This site, on a helix-turn-helix protein from Lactobacillales, poses a problem of mixed chemistry. Lysines and acidic residues lie among polar and hydrophobic side chains, so a binder must cover nonpolar surface without stranding charges away from water.

Target: MADIANLDTIKWLFNNKSGYKIAKDTGIAQSTISRFQTGETKLENMRFSHAIKLTNYAENIKKEHNL

Starting antibody Fv: VH: EVQLVESGGGLVQPGGSLRLSCAASGFSFGFHTMNWVRQAPGKGLEWVGEIRSFLLGGTTHYAESVKGRFTISRDDSKNSLYLQMNSLKTEDTAVYYCARDTMELLPNGRIIQYLDPWGQGTTVTVSS VL: DIVMTQTPLSLSVTPGQPASISCKSSQSLQFGGNNNLLNWVLQKPGQSPQRLIYEASNRFSGVPDRFSGSGSGTDFTLKISRVEAEDVGVYYCMQEMDNITFGQGTKLEIK

Backbone model:
């Protein structure tokens, strides 16, 4: 799981968490998150390291939900 | 039942220190972001800060009014949330609530986030 | 910090009459398309705060349908179609977009 990127999971994340919280929690620059959330930059062009971080973050959010 | 119970409030002089506790029961405490919110006498609610779940690294964030003076911590093995208050000022006089940041999955697949439950509060009085 | 401004700060209403409370944020609370991360909370006299409305317009379970929320972006409204005695208390808007901040509160009284 830690080394997997999943675009559907990232799309889910962007529809359920504010860019401010995502940036705070992942360490990815808020401007970078904003460009992906608004569609200014296509998700497919995301750096692989960011895609892994965002996927892992979203999976952790889902685990919190299951409690 | 899901419950939060604050304790540790009292009278303290300006410049002093006090540690508040919040005992949680009825849910998996470690998986939740927890918050402190305060209410000065006759005033509105003011967020004090948060501590994230261990899944999110247990990171803390604070309101500017308390940054550098207050420290939020948690002990997940004891289902307990703490607020260490140092360099207390008279304007820190308030009822202090702990509140759970709840995430709920809706039937449409979206999650929503809100504060529930809230504890009953514990009173801190900072005066000479 | 995102500043939340409520008006009015105090409201005295004849039973059975409507009430309306405005909440403005210093930044947009819109995210994920049409979602707005704005909640309303009620604190009844002598009680801890309790949940009322999530995402601007959605009532929590157990909240009477005389309560309705609306708005988007930076401008939000809570309406009570017919105020009842049990509705007295202080109403707060709050945001969770970046940290948490509350409006100043609107005290609702029966006159």
């Amino acid at each position: 799981m830690a080394d997997i990127a999943n675009l559907d999971t990232i799309k889910w994340l962007f529809n359920n968490k504010s860019g401010y919280k995502i940036a705070k929690d992942t360490g990815i620059a808020q401007s970078t998150i904003s460009r992906f959330q608004t569609g200014e930059t296509k998700l497919e062009n995301m750096r692989f390291s960011h895609a892994i971080k965002l996927t892992n973050y979203a999976e952790n959010i889902k685990k919190e939900h299951n409690l | 039942e899901v419950q939060l119970v604050e304790s540790g409030g009292g009278l303290v002089q300006p410049g002093g220190s006090l540690r508040l506790s919040c005992a949680a029961s009825g849910f998996s405490f470690g998986f939740h972001t927890m918050n402190w919110v305060r209410q000065a006498p006759g005033k509105g609610l003011e967020w004090v800060g948060e501590i994230r779940s261990f899944l999110l690294g247990g990171t803390t964030h604070y309101a500017e009014s308390v940054k550098g003076r207050f420290t939020i911590s948690r002990d997940d093995s004891k289902n307990s949330l703490y607020l260490q208050m140092n360099s207390l000022k008279t304007e820190d006089t308030a009822v202090y609530y702990c509140a759970r940041d709840t995430m709920e999955l809706l039937p449409n697949g979206r999650i929503i986030q809100y504060l529930d439950p809230w504890g009953q509060g514990t009173t801190v009085t900072v005066s000479s | 910090d995102i500043v939340m401004t409520q008006t009015p700060l105090s409201l005295s209403v004849t039973p059975g009459q409507p009430a309306s409370i405005s909440c403005k944020s210093s930044q947009s609370l819109q995210f994920g398309g049409n979602n707005n991360l704005l909640n309303w909370v009620l604190q009844k006299p002598g009680q801890s705060p309790q949940r009322l409305i999530y995402e601007a317009s959605n009532r929590f379970s157990g909240v009477p349908d005389r309560f309705s929320g609306s708005g988007s972006g930076t401008d939000f409204t809570l309406k009570i179609s017919r105020v009842e005695a049990e509705d007295v208390g202080v109403y707060y808007c709050m945001q969770e977009m970046d940290n948490i901040t509350f409006g100043q509160g609107t005290k609702l009284e029966i006159k």

Every structure and binding outcome here is computed, and nothing is measured. HC and LC mark the binder's heavy and light chains, each numbered sequentially; residues without a chain label belong to the target. Each round mutates the template, the best design so far.

## Round 1

What is the predicted binding outcome of HC R to Y at position 110 and I to M at 111, with LC Q to L at 27 and F to S at 31? HC R110 grazes N15 and N16, and HC I111 contacts W12 and N16. LC Q27 hydrogen-bonds to Y20, and LC F31 covers N15 through K17.

Predicted binding is about unchanged, and the template stays. HC M111 additionally reaches I61, while the Y20 hydrogen bond and LC F31's packing disappear. Gains and losses may cancel.

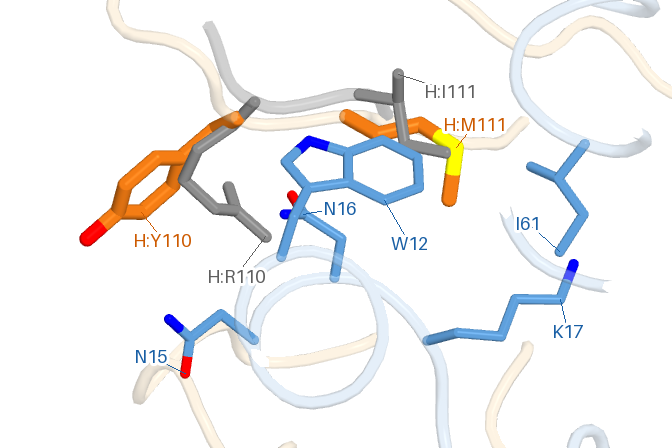
HC I to M at 111 and R to Y at 110 near W12, N16 and I61, with old side chains gray, new ones orange and target residues blue. Each close-up shows one of several predicted models, with close polar atoms joined by dashes; the discussion ignores those that don't recur across predictions.

## Round 2

Do HC F to S at position 31 and LC E to G at 96 make a better binder? The phenylalanine brushes E64, and the glutamate holds K21 through a salt bridge and a backbone hydrogen bond.

Yes, a far better one by prediction, and it becomes the template. HC S31 settles against E64, LC G96 only skims S18 and K21, and HC R52 no longer sits near the like-charged K17. Smaller residues may let the binder seat better, though neither mutation is tested alone.

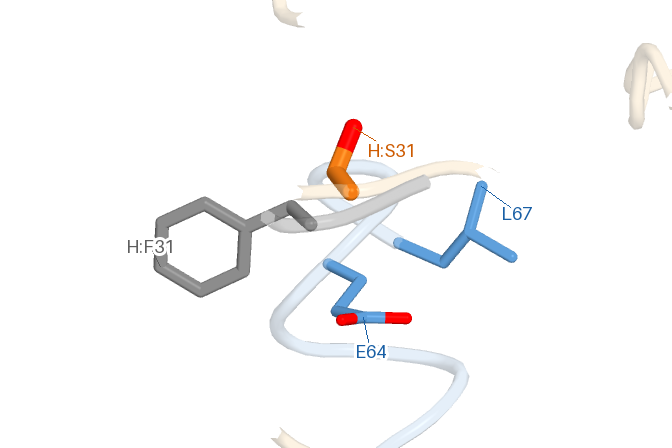
HC F to S at 31, with E64 and L67.

## Round 3

Gain, loss or no change from LC D to M at position 98? This CDR-L3 aspartate rests against Y20 and forms a salt bridge with K24.

A predicted loss. Methionine still meets Y20 but cannot pair with K24, and LC Q27 and LC M97 lose their Y20 contacts. The negative charge probably anchors this region.

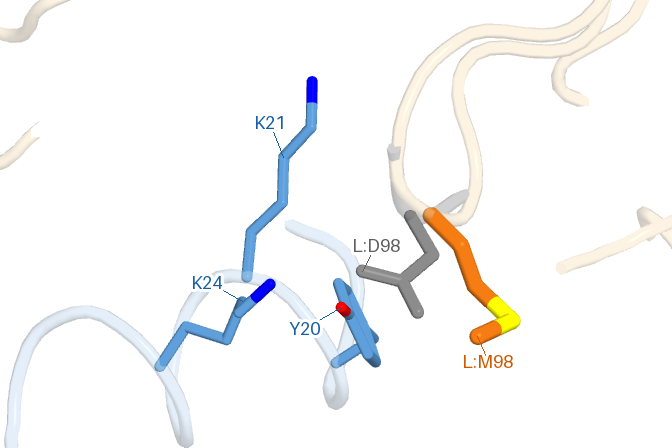
LC D to M at 98, with Y20, K21 and K24.

## Round 4

Helpful, harmful or neutral: HC H to Y at position 32, R to L at 52 and I to V at 111, with LC M to L at 97? HC H32 grazes H65, HC R52 pairs with D25, HC I111 contacts W12, N16 and L67, and LC M97 lies against S18 and Y20.

Harmful, as modelled. HC Y32 packs against H65 and LC L97 keeps the old contacts, but the D25 salt bridge and W12 packing vanish. HC E50 gains a bridge to K21 while approaching the like-charged D25. The losses likely outweigh the additions.

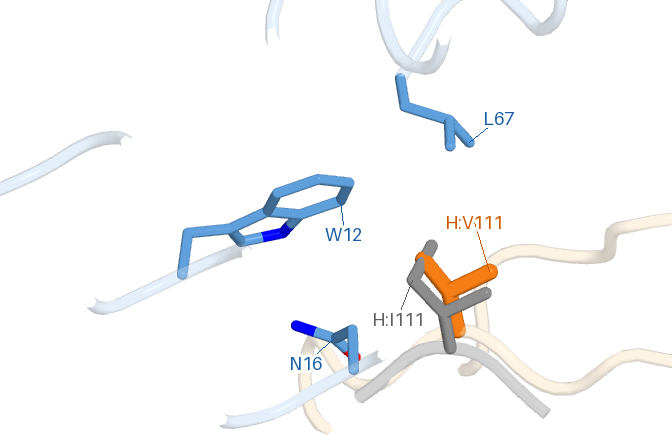
HC I to V at 111, with W12, N16 and L67.

## Round 5

Is the interface damaged by HC R to N at position 52, S to T at 53 and L to G at 56, with LC D to S at 98? In order, the old residues pair with D25, hydrogen-bond to E64, cover Y57, N60 and I61, and engage Y20 and K24.

Yes, predicted binding suffers greatly. No reliable bound arrangement emerges, so new contacts are unknown. Removing salt bridges and hydrophobic packing together is a plausible cause.

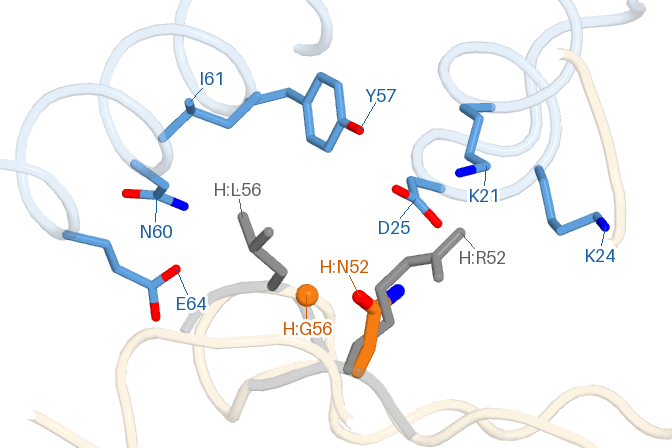
HC L to G at 56 and R to N at 52, laid onto the template's pose near D25, Y57 and I61.

## Round 6

Which way does affinity shift with HC I to V at position 111, plus LC F to I at 31, G to A at 96 and D to P at 98? HC I111 contacts W12, N16 and L67. LC F31 covers N16 and K17, LC G96 skims S18 and K21, and LC D98 pairs with K24.

Downward; expected affinity drops sharply. The binder cannot be placed with confidence. Losing the aspartate probably contributes, as in round 3, and proline may distort CDR-L3.

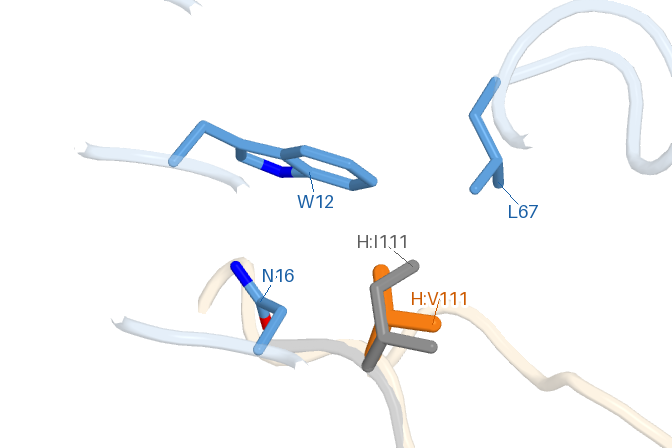
HC I to V at 111 beside W12, N16 and L67.

## Round 7

What binding outcome follows HC L to P at position 105? This CDR-H3 leucine leans on L67.

Predicted binding improves, and the mutation joins the template. Proline keeps the L67 contact, and LC N35 gains a hydrogen bond to N15. The ring may steady the loop in a favorable shape.

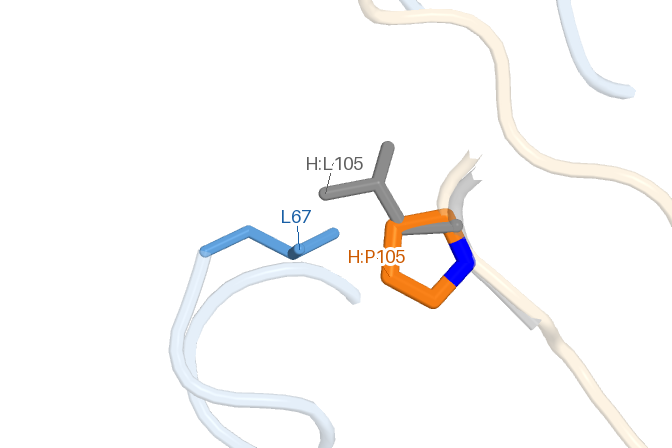
HC L to P at 105 beside L67.

## Round 8

Does the binder improve with HC R to W at position 52, L to S at 55 and M to S at 103, plus LC Q to Y at 27? HC R52 pairs with D25, HC L55 contacts N60 and E64, HC M103 contacts I61 and H65, and LC Q27 hydrogen-bonds to Y20.

No, it is predicted to be far worse, with no dependable pose. Tryptophan cannot replace the salt bridge, and the serines probably leave gaps against the helix.

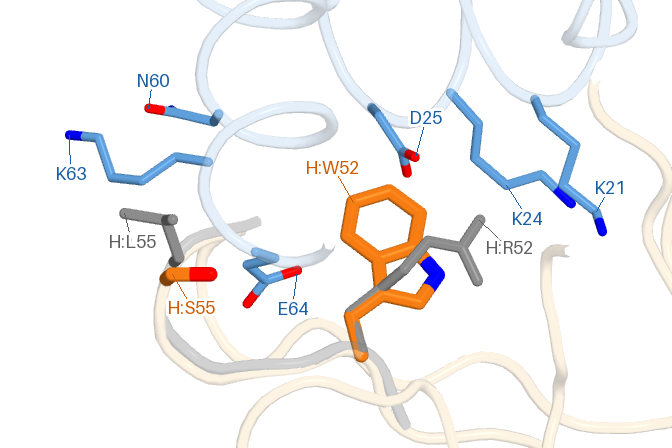
HC R to W at 52 and L to S at 55, laid onto the template's pose near D25, N60 and E64.

## Round 9

Gain, loss or no change from HC D to M at position 101? The aspartate makes only glancing contact with K21.

A computed loss. Methionine touches K21 just as lightly, so contacts do not explain the result. The acid may support the loop or attract nearby lysines.

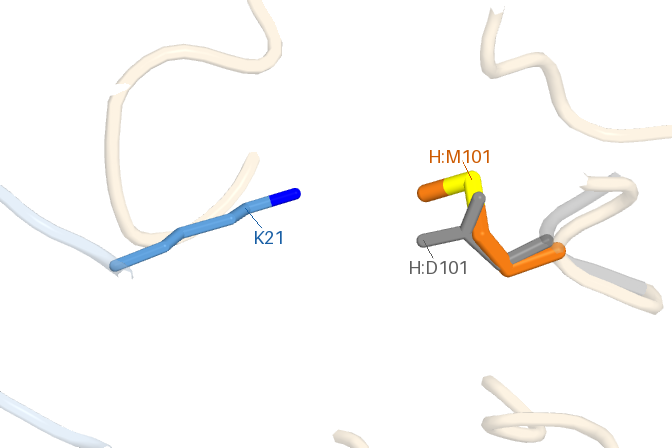
HC D to M at 101 beside K21.

## Round 10

Does it help, hurt or do neither to combine HC Q to W at position 113 with LC F to W at 31, G to Q at 96 and M to T at 97? HC Q113 hydrogen-bonds to K17, and LC F31 covers N16 through S18. LC G96 now bonds to K21 through backbone, and LC M97 contacts S18 and Y20.

It hurts predicted binding badly. HC W113 meets N16, K17 and I61, LC W31 shifts toward G19, Y20 and Q37, and LC T97 loses Y20. The larger rings may disturb the fit despite making new contacts.

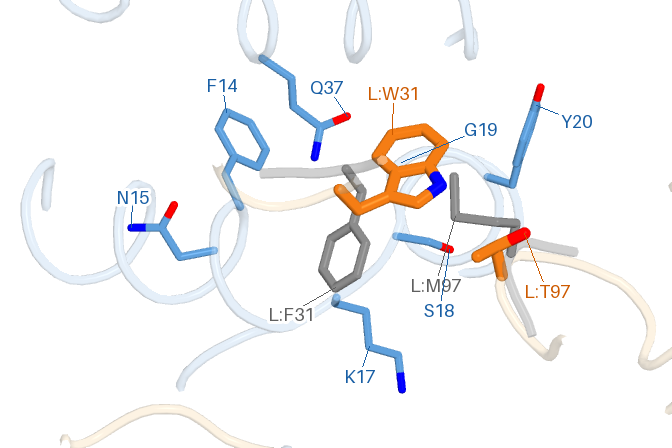
LC F to W at 31 and M to T at 97, with S18, Y20 and Q37.

## Round 11

Do LC G to P at position 96 and M to L at 97 damage the interface? The glycine makes a backbone hydrogen bond with K21, and the methionine engages S18 and Y20.

Yes, binding is expected to suffer. Both positions keep their contacts, but HC R110 and LC N35 lose hydrogen bonds to N15. A reshaped CDR-L3 may shift the neighboring loops.

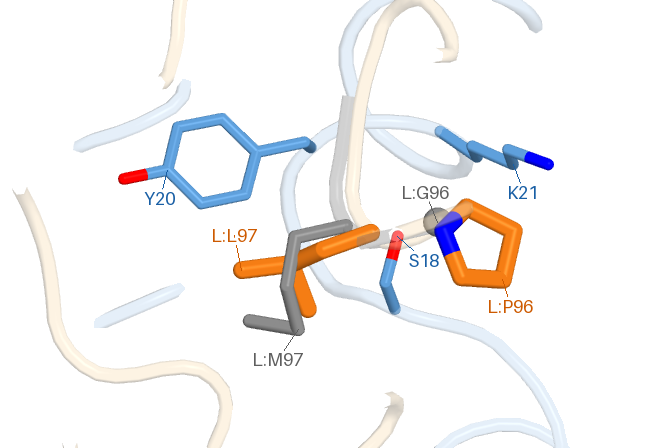
LC G to P at 96 and M to L at 97, with S18, Y20 and K21.

## Round 12

In which direction does affinity move with HC S to D at position 31 and R to S at 52, plus LC F to Y at 31 and N to D at 99? HC S31 contacts E64, HC R52 pairs with D25, LC F31 covers N16 through S18, and LC N99 hydrogen-bonds to K24.

Downward, by prediction. LC D99 bridges to K24 and HC E50 to K21, but HC D31 faces the like-charged E64, HC S52 leaves D25, and LC Y31 loses S18. These costs apparently exceed the gains.

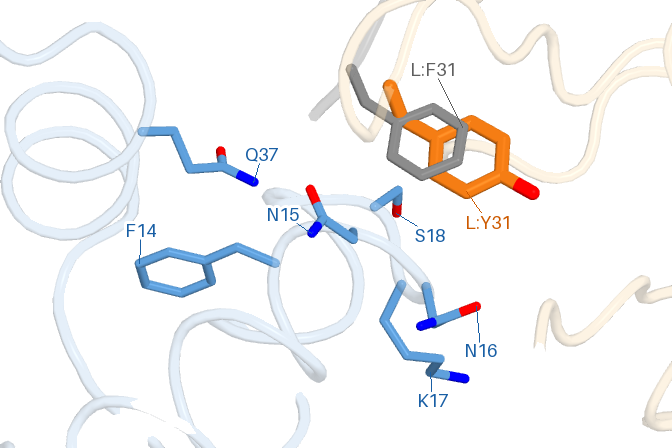
LC F to Y at 31, with N16, K17 and S18.

## Round 13

How does binding fare after HC M to F at position 103 and LC M to S at 97? The first methionine rests on I61 and H65, the second on S18 and Y20.

Modelled binding is severely impaired. HC F103 keeps its partners, whereas LC S97 retains only the backbone bond to S18. HC L56 also loses N60 and I61, and HC Q113 loses K17. Serine may be too small and phenylalanine too bulky, but their effects cannot be separated.

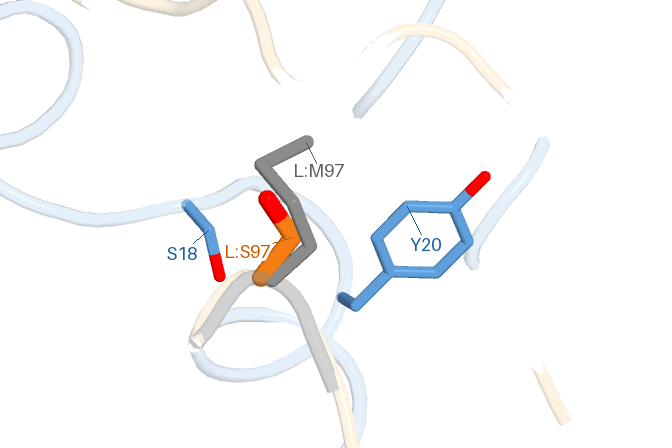
LC M to S at 97, with S18 and Y20.

## Round 14

Is the binder better with HC L to R at position 55 and Q to E at 113, plus LC G to N at 33 and L to D at 37? HC L55 contacts N60 and E64, and HC Q113 hydrogen-bonds to K17. LC G33 has no stable partner, and LC L37 grazes S18.

Yes, it is predicted to be, and it becomes the template. HC E113 forms salt bridges with K17 and K21, and LC N33 adds packing and a backbone bond at N15. HC R55 reaches K63 despite their like charges, while LC D37 makes no lasting contact. The lysine pairing and N15 contacts are plausible contributors, though none is isolated.

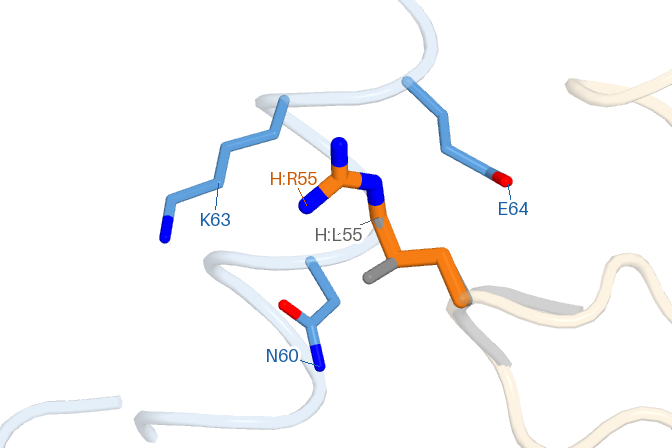
HC L to R at 55, with N60, K63 and E64.

## Round 15

Gain, loss or no change from HC R to L at position 55 and LC N to K at 33? The arginine lies along N60, K63 and E64, and the asparagine engages N15.

Essentially no predicted change, so the template stays. HC L55 gives up both packing and repulsion at K63, which may balance, and LC K33 preserves the N15 contacts.

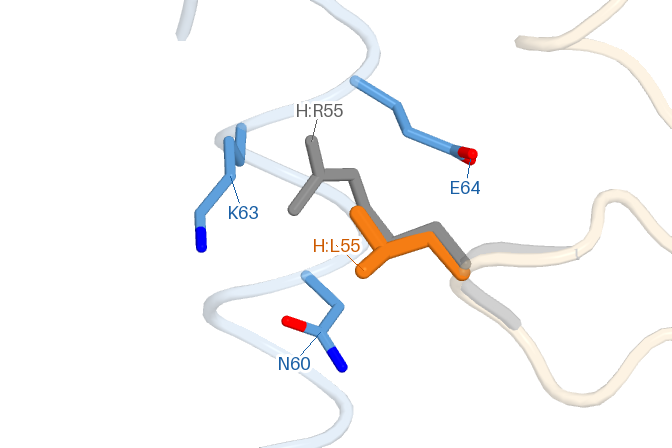
HC R to L at 55, with N60, K63 and E64.

## What the target wants

The best design carries the mutations of rounds 2, 7 and 14, and is predicted to bind far better than the start.

Final design: VH: EVQLVESGGGLVQPGGSLRLSCAASGFSFGSHTMNWVRQAPGKGLEWVGEIRSFRLGGTTHYAESVKGRFTISRDDSKNSLYLQMNSLKTEDTAVYYCARDTMEPLPNGRIIEYLDPWGQGTTVTVSS VL: DIVMTQTPLSLSVTPGQPASISCKSSQSLQFGNNNNDLNWVLQKPGQSPQRLIYEASNRFSGVPDRFSGSGSGTDFTLKISRVEAEDVGVYYCMQGMDNITFGQGTKLEIK

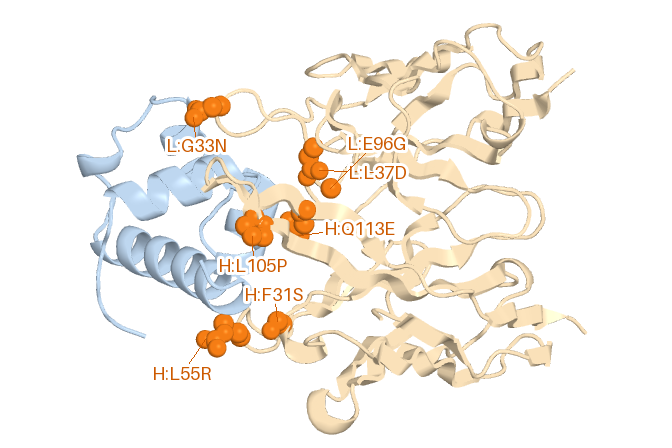
The final complex, with the target pale blue, the binder pale orange and side chains that differ from the start as orange spheres.

The predictions favor matched charges: acids at LC 98 for K24 and HC 113 for K17 and K21, and arginine at HC 52 for D25. Of these, only LC 98 is tested alone. Aspartate also beats methionine at HC 101, despite little contact.

They favor hydrophobic packing from HC L56 on Y57 and I61, HC M103 on H65, HC I111 on W12, LC F31 along N15 through S18, and LC M97 on Y20. Proline suits HC 105, and small residues at HC 31 and LC 96 do well together. HC 55 and LC 33 appear more tolerant.

The predictions argue against removing the charged partners of D25 and K24, placing an acid beside E64, shrinking the main packing residues, or crowding the interface with larger aromatic rings.